# Minibinder variants against archaeal inosine monophosphate dehydrogenase

The target was inosine monophosphate dehydrogenase from Archaea.

Target sequence: MSIASISVKDVMSKNVKKINMHASVKDAMMLMTSSWISSVVVINSNDEPVGIFTEKDAIRVITWNENALNARLYTVMSSPVVTVESTTSLENALNIMVERGINHLPVVHEGEMVGMITSRDIVRFVTKNRLLAPEVITEGRVEMGRVHDISKYMKDLGIISKVNI

Starting binder: SEEKQEKLEKQLDKILEKMELDYLQTLSKIAAMLMKLLKVAETQPKKSKKEGKKIQKKYDKLLDEYNKKTVKNIKKLAKVYKLEEENRQ

Structure prediction before any mutation:
């Protein structure tokens, strides 16, 4: 079993919160603290995801602006939002995170947001399920992709974790 | 051997428990930082820029420490997985 064959839907958090793009930074921060989450998905009036607002964004905005709490999310959110299908593999999701320098991917299924996958979710799943185990290596020749995927995963998690958890 | 396998499994459990605790402690500290930011921005908006810079520095340090712990524990897990594989042979 490898991260190429596991779907995002089997790993993602279903505790995803949405907030309107015209809501305030204060509203987003109160939602994040009350729900014990580090990000919220910003949506438009059609319930379509248009951005993400994270704890990193919150710290940045307040550090730069005395009136930051009243700022509207669409002016300060991380955009454009990058989403993945629920059937997307963990490997592809991780590659997207690395390529885009992002740690949070809203997950969609048939046009509806059904969850959020983070780099932390991937680390937790891989470690708990022994997907770092090298038993494939001892069969003489490990396929380069699977061994390199594990090593790349460890390296990239270090980079991603330096930005967000 | 069966005895060696039991020791390796106990090592894995200990490492995984440590990683879960490190994560939960990090989340708790981030939540506290967000609560402090909210309070300062609402009650002392003229100080929010200075307090925000202090919290940014603490946040960056916290993430760096968490990342280092995570990488270290992933390396420990990989070593134990390798020993488990060797024990099966």

All structures and outcomes here reflect a prediction model's assessment of the interface, and none was measured in a lab.

## Round 1

The starting binder, the first parent, received L37->E/N67->D/E84->D/E85->K. L37 had rested on target I59 and I62, and N67 had hydrogen-bonded to the target's S161 backbone. E84 had paired with target R130, while E85 lay near target E135.

The variant scored far below the parent and was dropped. It could not be placed reliably, but a carboxylate facing two isoleucines was a plausible cost.

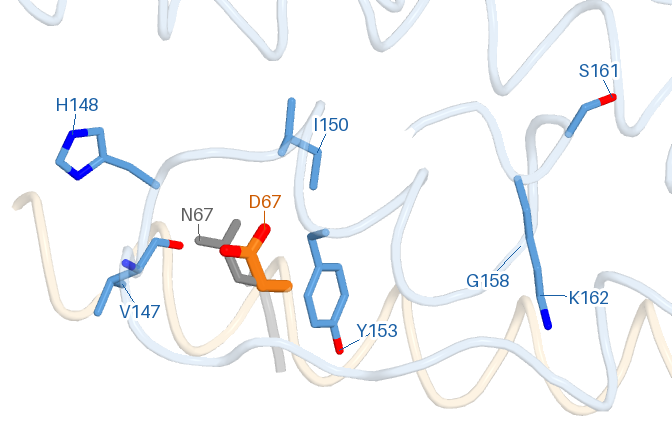
N67->D near target S161 and K162, with the old side chain gray, the new one orange and target residues blue. Throughout, dashed lines are the polar contacts of just the one model drawn; the text counts only contacts that most of the models share.

## Round 2

In M19->I/L34->N/Y81->N/E84->Q, M19 had been peripheral, whereas L34 had sat against target M32, T33 and E55. Y81 had hydrogen-bonded to the target's T127 backbone and, like E84, met target R130.

Predicted affinity fell sharply, and no dependable binding mode emerged. Nonpolar packing and a charge pair may both have suffered.

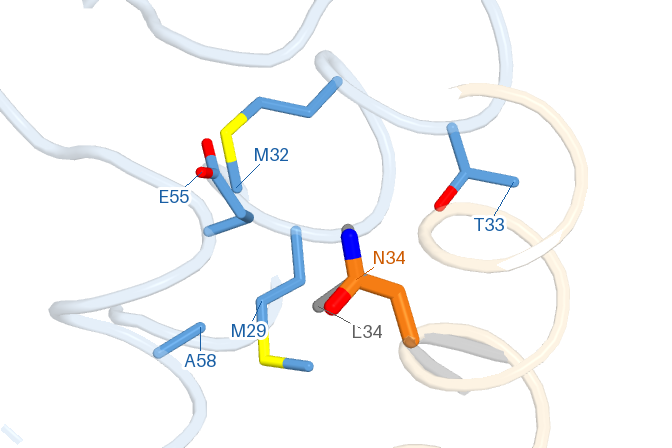
L34->N among target M32, T33 and E55.

## Round 3

P45->T/Q56->R altered the binder's second helix, where P45 had grazed target E66 and Q56 had leaned on target I59.

The pair came out behind in the prediction. Both new residues kept those contacts, leaving the decline unexplained.

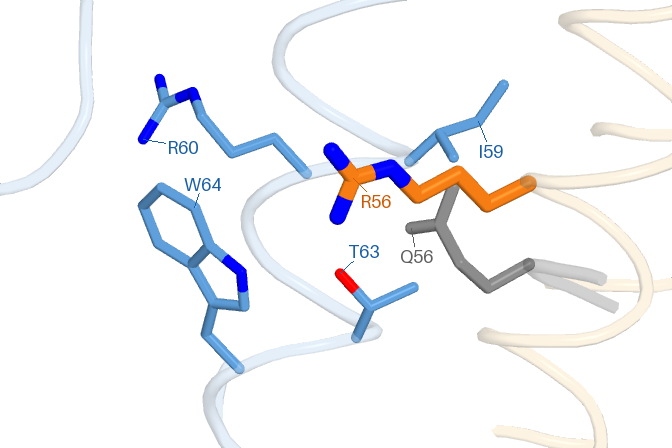
Q56->R beside target I59, R60 and T63.

## Round 4

E20->Q neutralized a first-helix glutamate that had formed salt bridges with target R120 and R124.

The calculation strongly disfavored it. The binder shifted, Q20 settled against target T127 and L131, and binder L77 and Y81 lost their contacts with target T127. Since glutamine is similar in size, the negative charge probably held the helix in register.

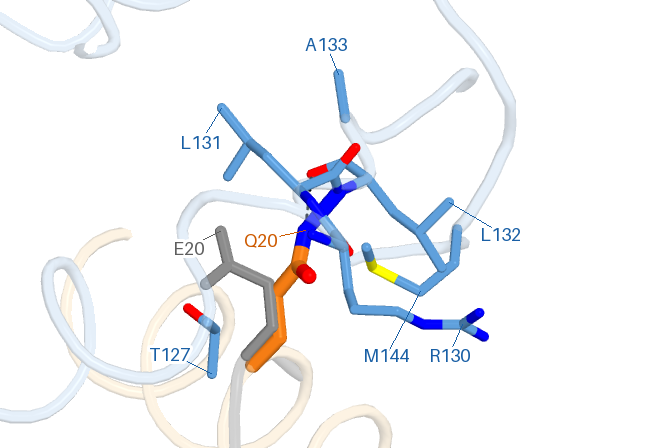
E20->Q near target T127 and L131, with the parent superimposed on the variant's pose.

## Round 5

L34->H/K49->Y replaced the leucine lying against target M32, T33 and E55, along with a lysine that had skimmed target I62 and T63.

This variant underperformed badly in silico and gave no trustworthy pose. Histidine's polar ring may have fitted the leucine's site poorly, although it was not tested alone.

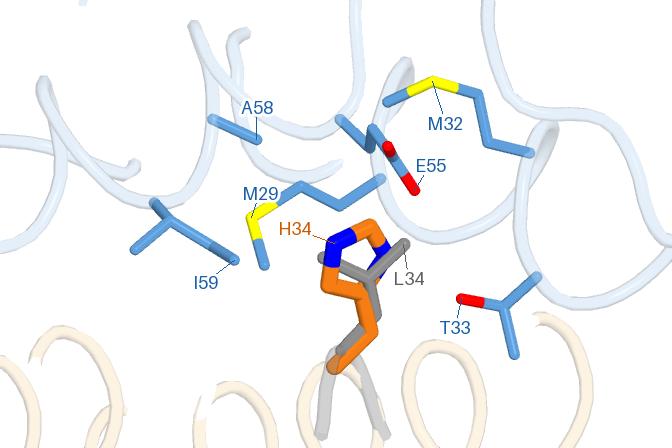
L34->H among target M32, T33, E55 and I59.

## Round 6

Next came L12->W/L16->K/P45->H/N67->D. L12 and P45 had made only glancing contacts, L16 had rested on target T127, and N67 had bonded to the target's S161 backbone.

Predicted affinity fell. W12 took over the hydrogen bond to target T127 from binder Y81, D67 made no bond to target S161, and binder E20 lost its bridge to target R120. The tryptophan's new contacts apparently did not repay these losses.

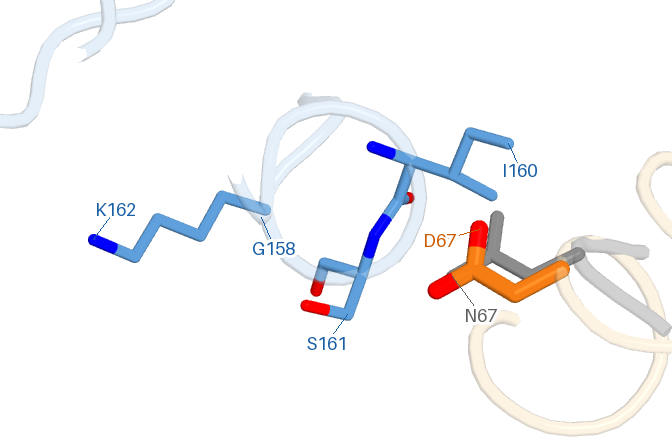
N67->D near target I160, S161 and K162.

## Round 7

Y59->K/Y66->Q/K75->L/Y81->T exchanged three tyrosines and a lysine with no steady partner. Y59 had hydrogen-bonded to target E55, Y66 had touched target I165, and Y81 had covered target R130, L132 and P134.

The design scored below the parent. K59 formed a salt bridge with target E55, but Q66 and T81 hardly reached the target, and binder E20 parted from target R120. These losses likely outweighed the new charge pair.

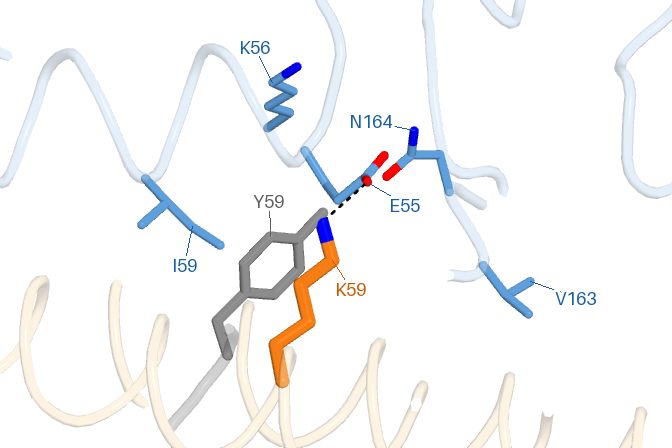
Y59->K beside target E55, K56 and I59.

## Round 8

The substitutions were L12->D/E20->W/T70->Y/Q89->H. Of the old residues, only E20 had been firmly engaged, bridging target R120 and R124.

The variant came out far behind in the prediction. D12 paired with target R130 and Y70 lay against target R120 and V123, while W20 merely rested on target R124. As in round 4, losing the glutamate's charge was the likely problem.

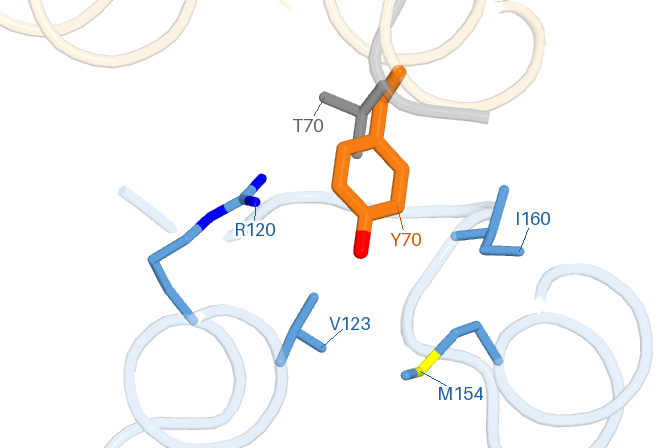
T70->Y near target R120, V123 and M154.

## Round 9

L34->A shortened the side chain that had nestled against target M32, T33 and E55.

Predicted affinity fell steeply, and the binder's placement became uncertain. Alanine is nonpolar and suits helices, so the missing bulk was the probable cause.

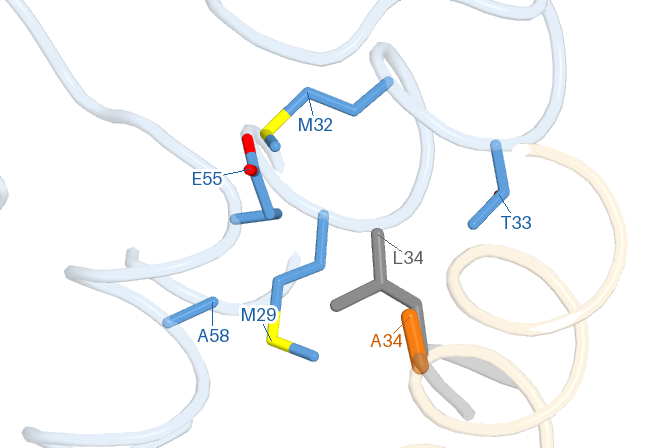
L34->A near target M32, T33 and E55, with the variant overlaid on the parent's pose.

## Round 10

In L16->S/P45->H/D64->Y/K82->F, L16 had contacted target T127. P45 and K82 had only brushed target E66 and P134, respectively, and D64 had no steady partner.

The set was heavily disfavored by the calculation. Without a reliable complex to inspect, the cause remained unclear.

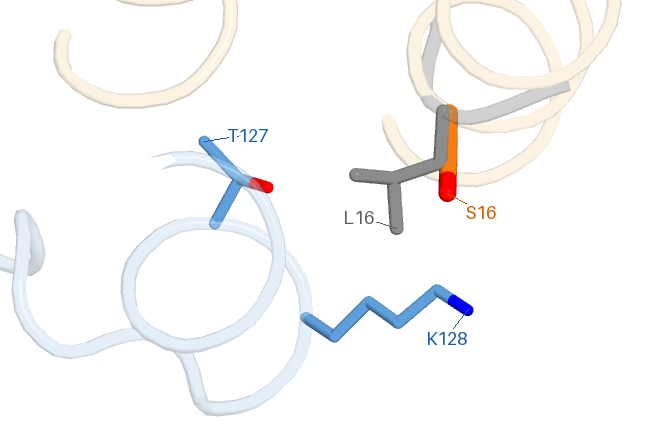
L16->S near target T127 and K128, with the variant overlaid on the parent's pose.

## Round 11

L12->A/L63->I changed one leucine at the fringe of target R130 and another resting on target I165.

The pair outperformed the parent in silico and was carried forward. A12 and I63 touched the target only lightly. Binder E85 no longer sat near target E135, perhaps easing repulsion, but the contacts offered no clear explanation.

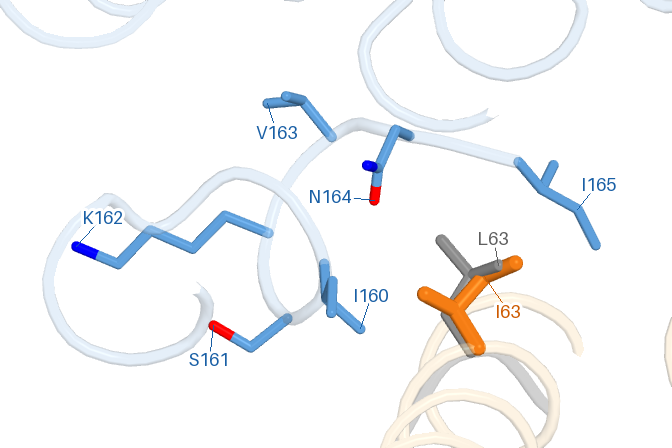
L63->I near target S161 and I165.

## Round 12

L16->N put an amide in place of a leucine that, in the new parent, had lain across target T127 and K128.

Predicted affinity was essentially unchanged, and the parent was retained. N16 kept only the contact with target K128, suggesting that this position did not depend on a hydrophobic side chain.

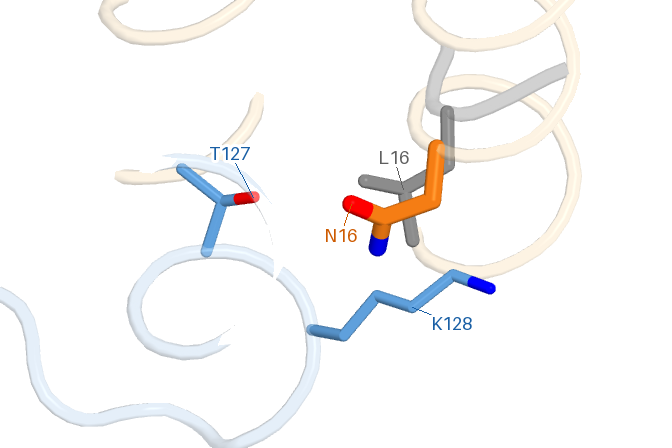
L16->N beside target T127 and K128.

## Round 13

Y23->E/L27->I/K49->W/G52->L spanned both helices. Y23 had met target R120 and I165, L27 had grazed target W36, and K49 had leaned on target W64. The G52 backbone had hydrogen-bonded to target T63.

The variant underperformed in silico. The binder moved, E23 paired with target R124, and binder E20 lost both salt bridges. W49 and L52 made little contact, so their bulk may have prevented a close approach to target T63.

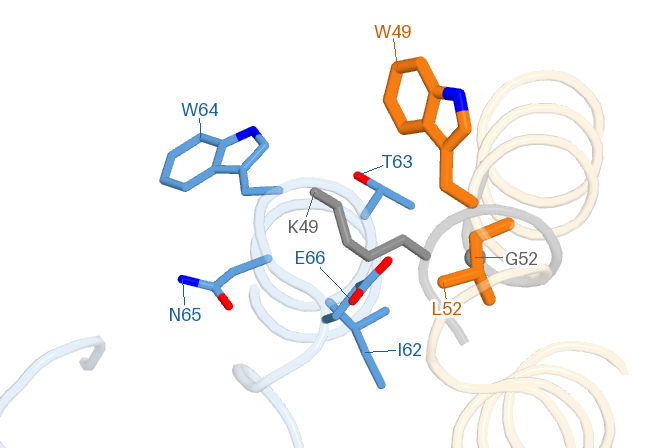
K49->W/G52->L near target I62, T63 and W64.

## Round 14

S48->L enlarged a second-helix serine that had scarcely reached target I62 and E66.

Predicted affinity rose, and the variant became the parent. L48 packed against target I62, E66 and L69. Covering this largely nonpolar patch seemed to outweigh a lost salt bridge between binder E42 and target K26.

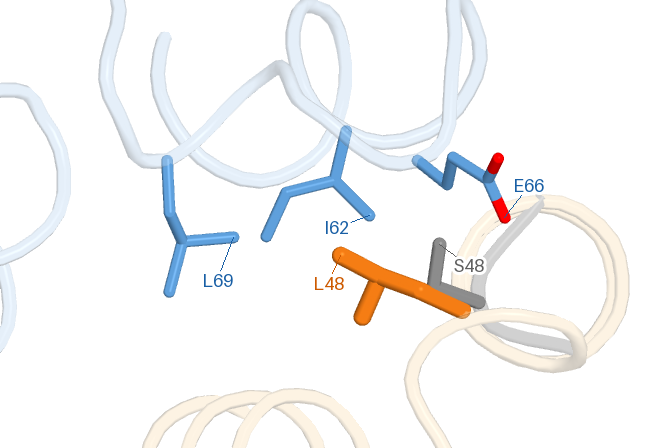
S48->L among target I62, E66 and L69.

## Round 15

In L27->Y/I30->K/I63->M/Y81->D, L27 and I63 had been marginal contacts. I30 had rested on target E55 and I165, and Y81 had engaged target T127, R130 and L132.

The calculation disfavored the combination. Y27 hydrogen-bonded to the target's I37 backbone, D81 paired with target R130, and K30 paired with target E55. However, K30 also approached target R120, which lost its bridge to binder E20. Repulsion there may have offset the gains.

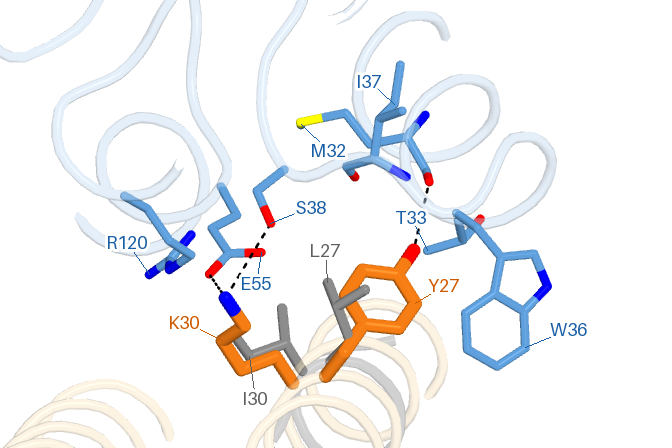
L27->Y/I30->K near target W36, I37, E55 and R120.

## Round 16

E20->L/K75->G/Y81->R/E85->F replaced the partner of target R120 and R124, the tyrosine on target R130 and L132, and two residues without steady contacts.

The result scored far below the parent. F85 found target P134 and V136, but L20 disengaged. R81 kept the hydrogen bond to target T127 while placing positive charge beside target R130. Poorer charge matching was the likely cause.

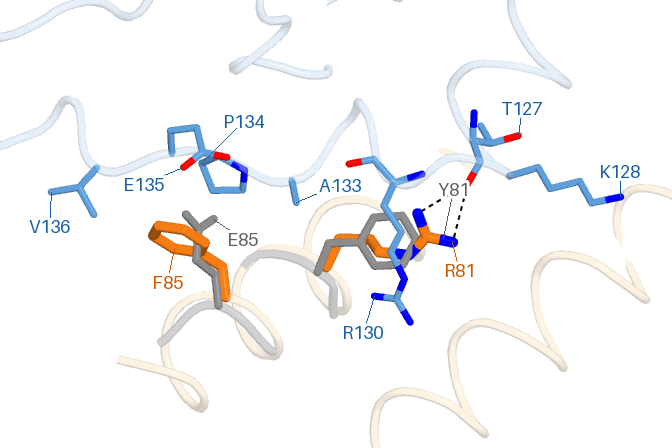
Y81->R/E85->F near target T127, R130, P134 and V136.

## Round 17

The parent received L27->K/A31->Q/Y59->R/I74->T. L27 had skimmed target W36 and S38, and A31 had brushed target T33. Y59 had hydrogen-bonded to target E55, while I74 had contacted target T127, L132 and M154.

The variant came out ahead in the prediction and was kept. K27 and Q31 both lay against target W36 and hydrogen-bonded to the target backbone, K27 at W36 and Q31 at M32 and I37. R59 formed a salt bridge with target E55 while still touching target K56 and I59, unlike the lysine of round 7. T74 met target I150. Adding polar bonds alongside packing probably helped, though no substitution could be credited individually.

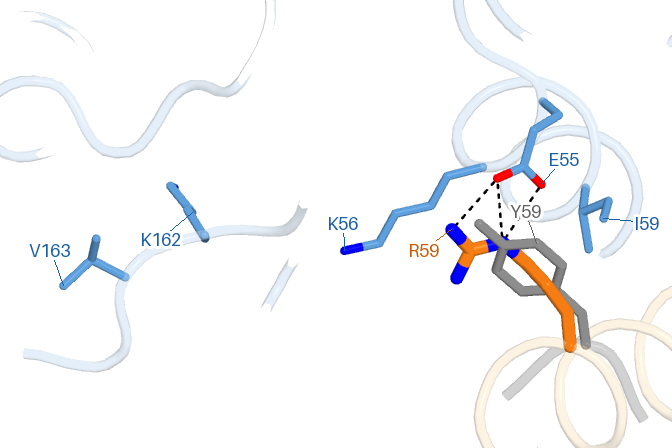
Y59->R beside target E55, K56 and I59.

## Best design and target preferences

The round 17 variant was the best overall and scored far above the start in the prediction. It carried L12->A/L27->K/A31->Q/S48->L/Y59->R/L63->I/I74->T.

Final binder: SEEKQEKLEKQADKILEKMELDYLQTKSKIQAMLMKLLKVAETQPKKLKKEGKKIQKKRDKLIDEYNKKTVKNTKKLAKVYKLEEENRQ

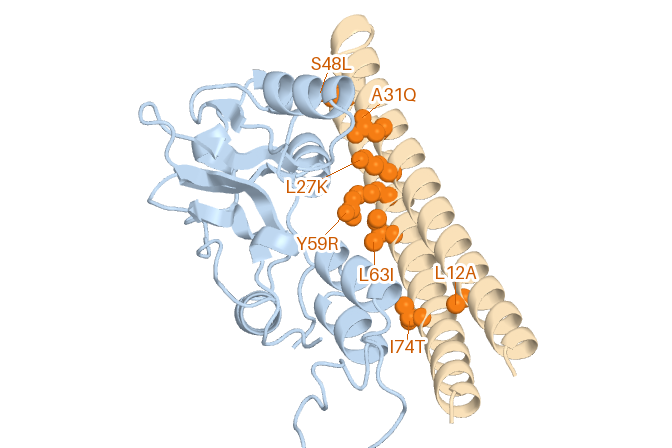
The final complex, with the target pale blue, the binder pale orange and side chains that differ from the start as orange spheres.

The clearest predicted preferences came from single substitutions. They favored glutamate at binder position 20, facing target R120, leucine at 34 against target M32, T33 and E55, and leucine at 48 over target I62 and L69.

With less certainty, since they were changed in groups, the predictions favored long hydrogen-bonding side chains at binder positions 27 and 31 beside target W36, and arginine at 59 opposite target E55. The better designs also kept binder L37, G52 and Y81, while position 16 tolerated asparagine.

The calculations argued against neutralizing binder E20 or making position 34 small or polar. Every variant that gave up the salt bridge to target R120 had lower predicted affinity, whatever contacts it gained elsewhere.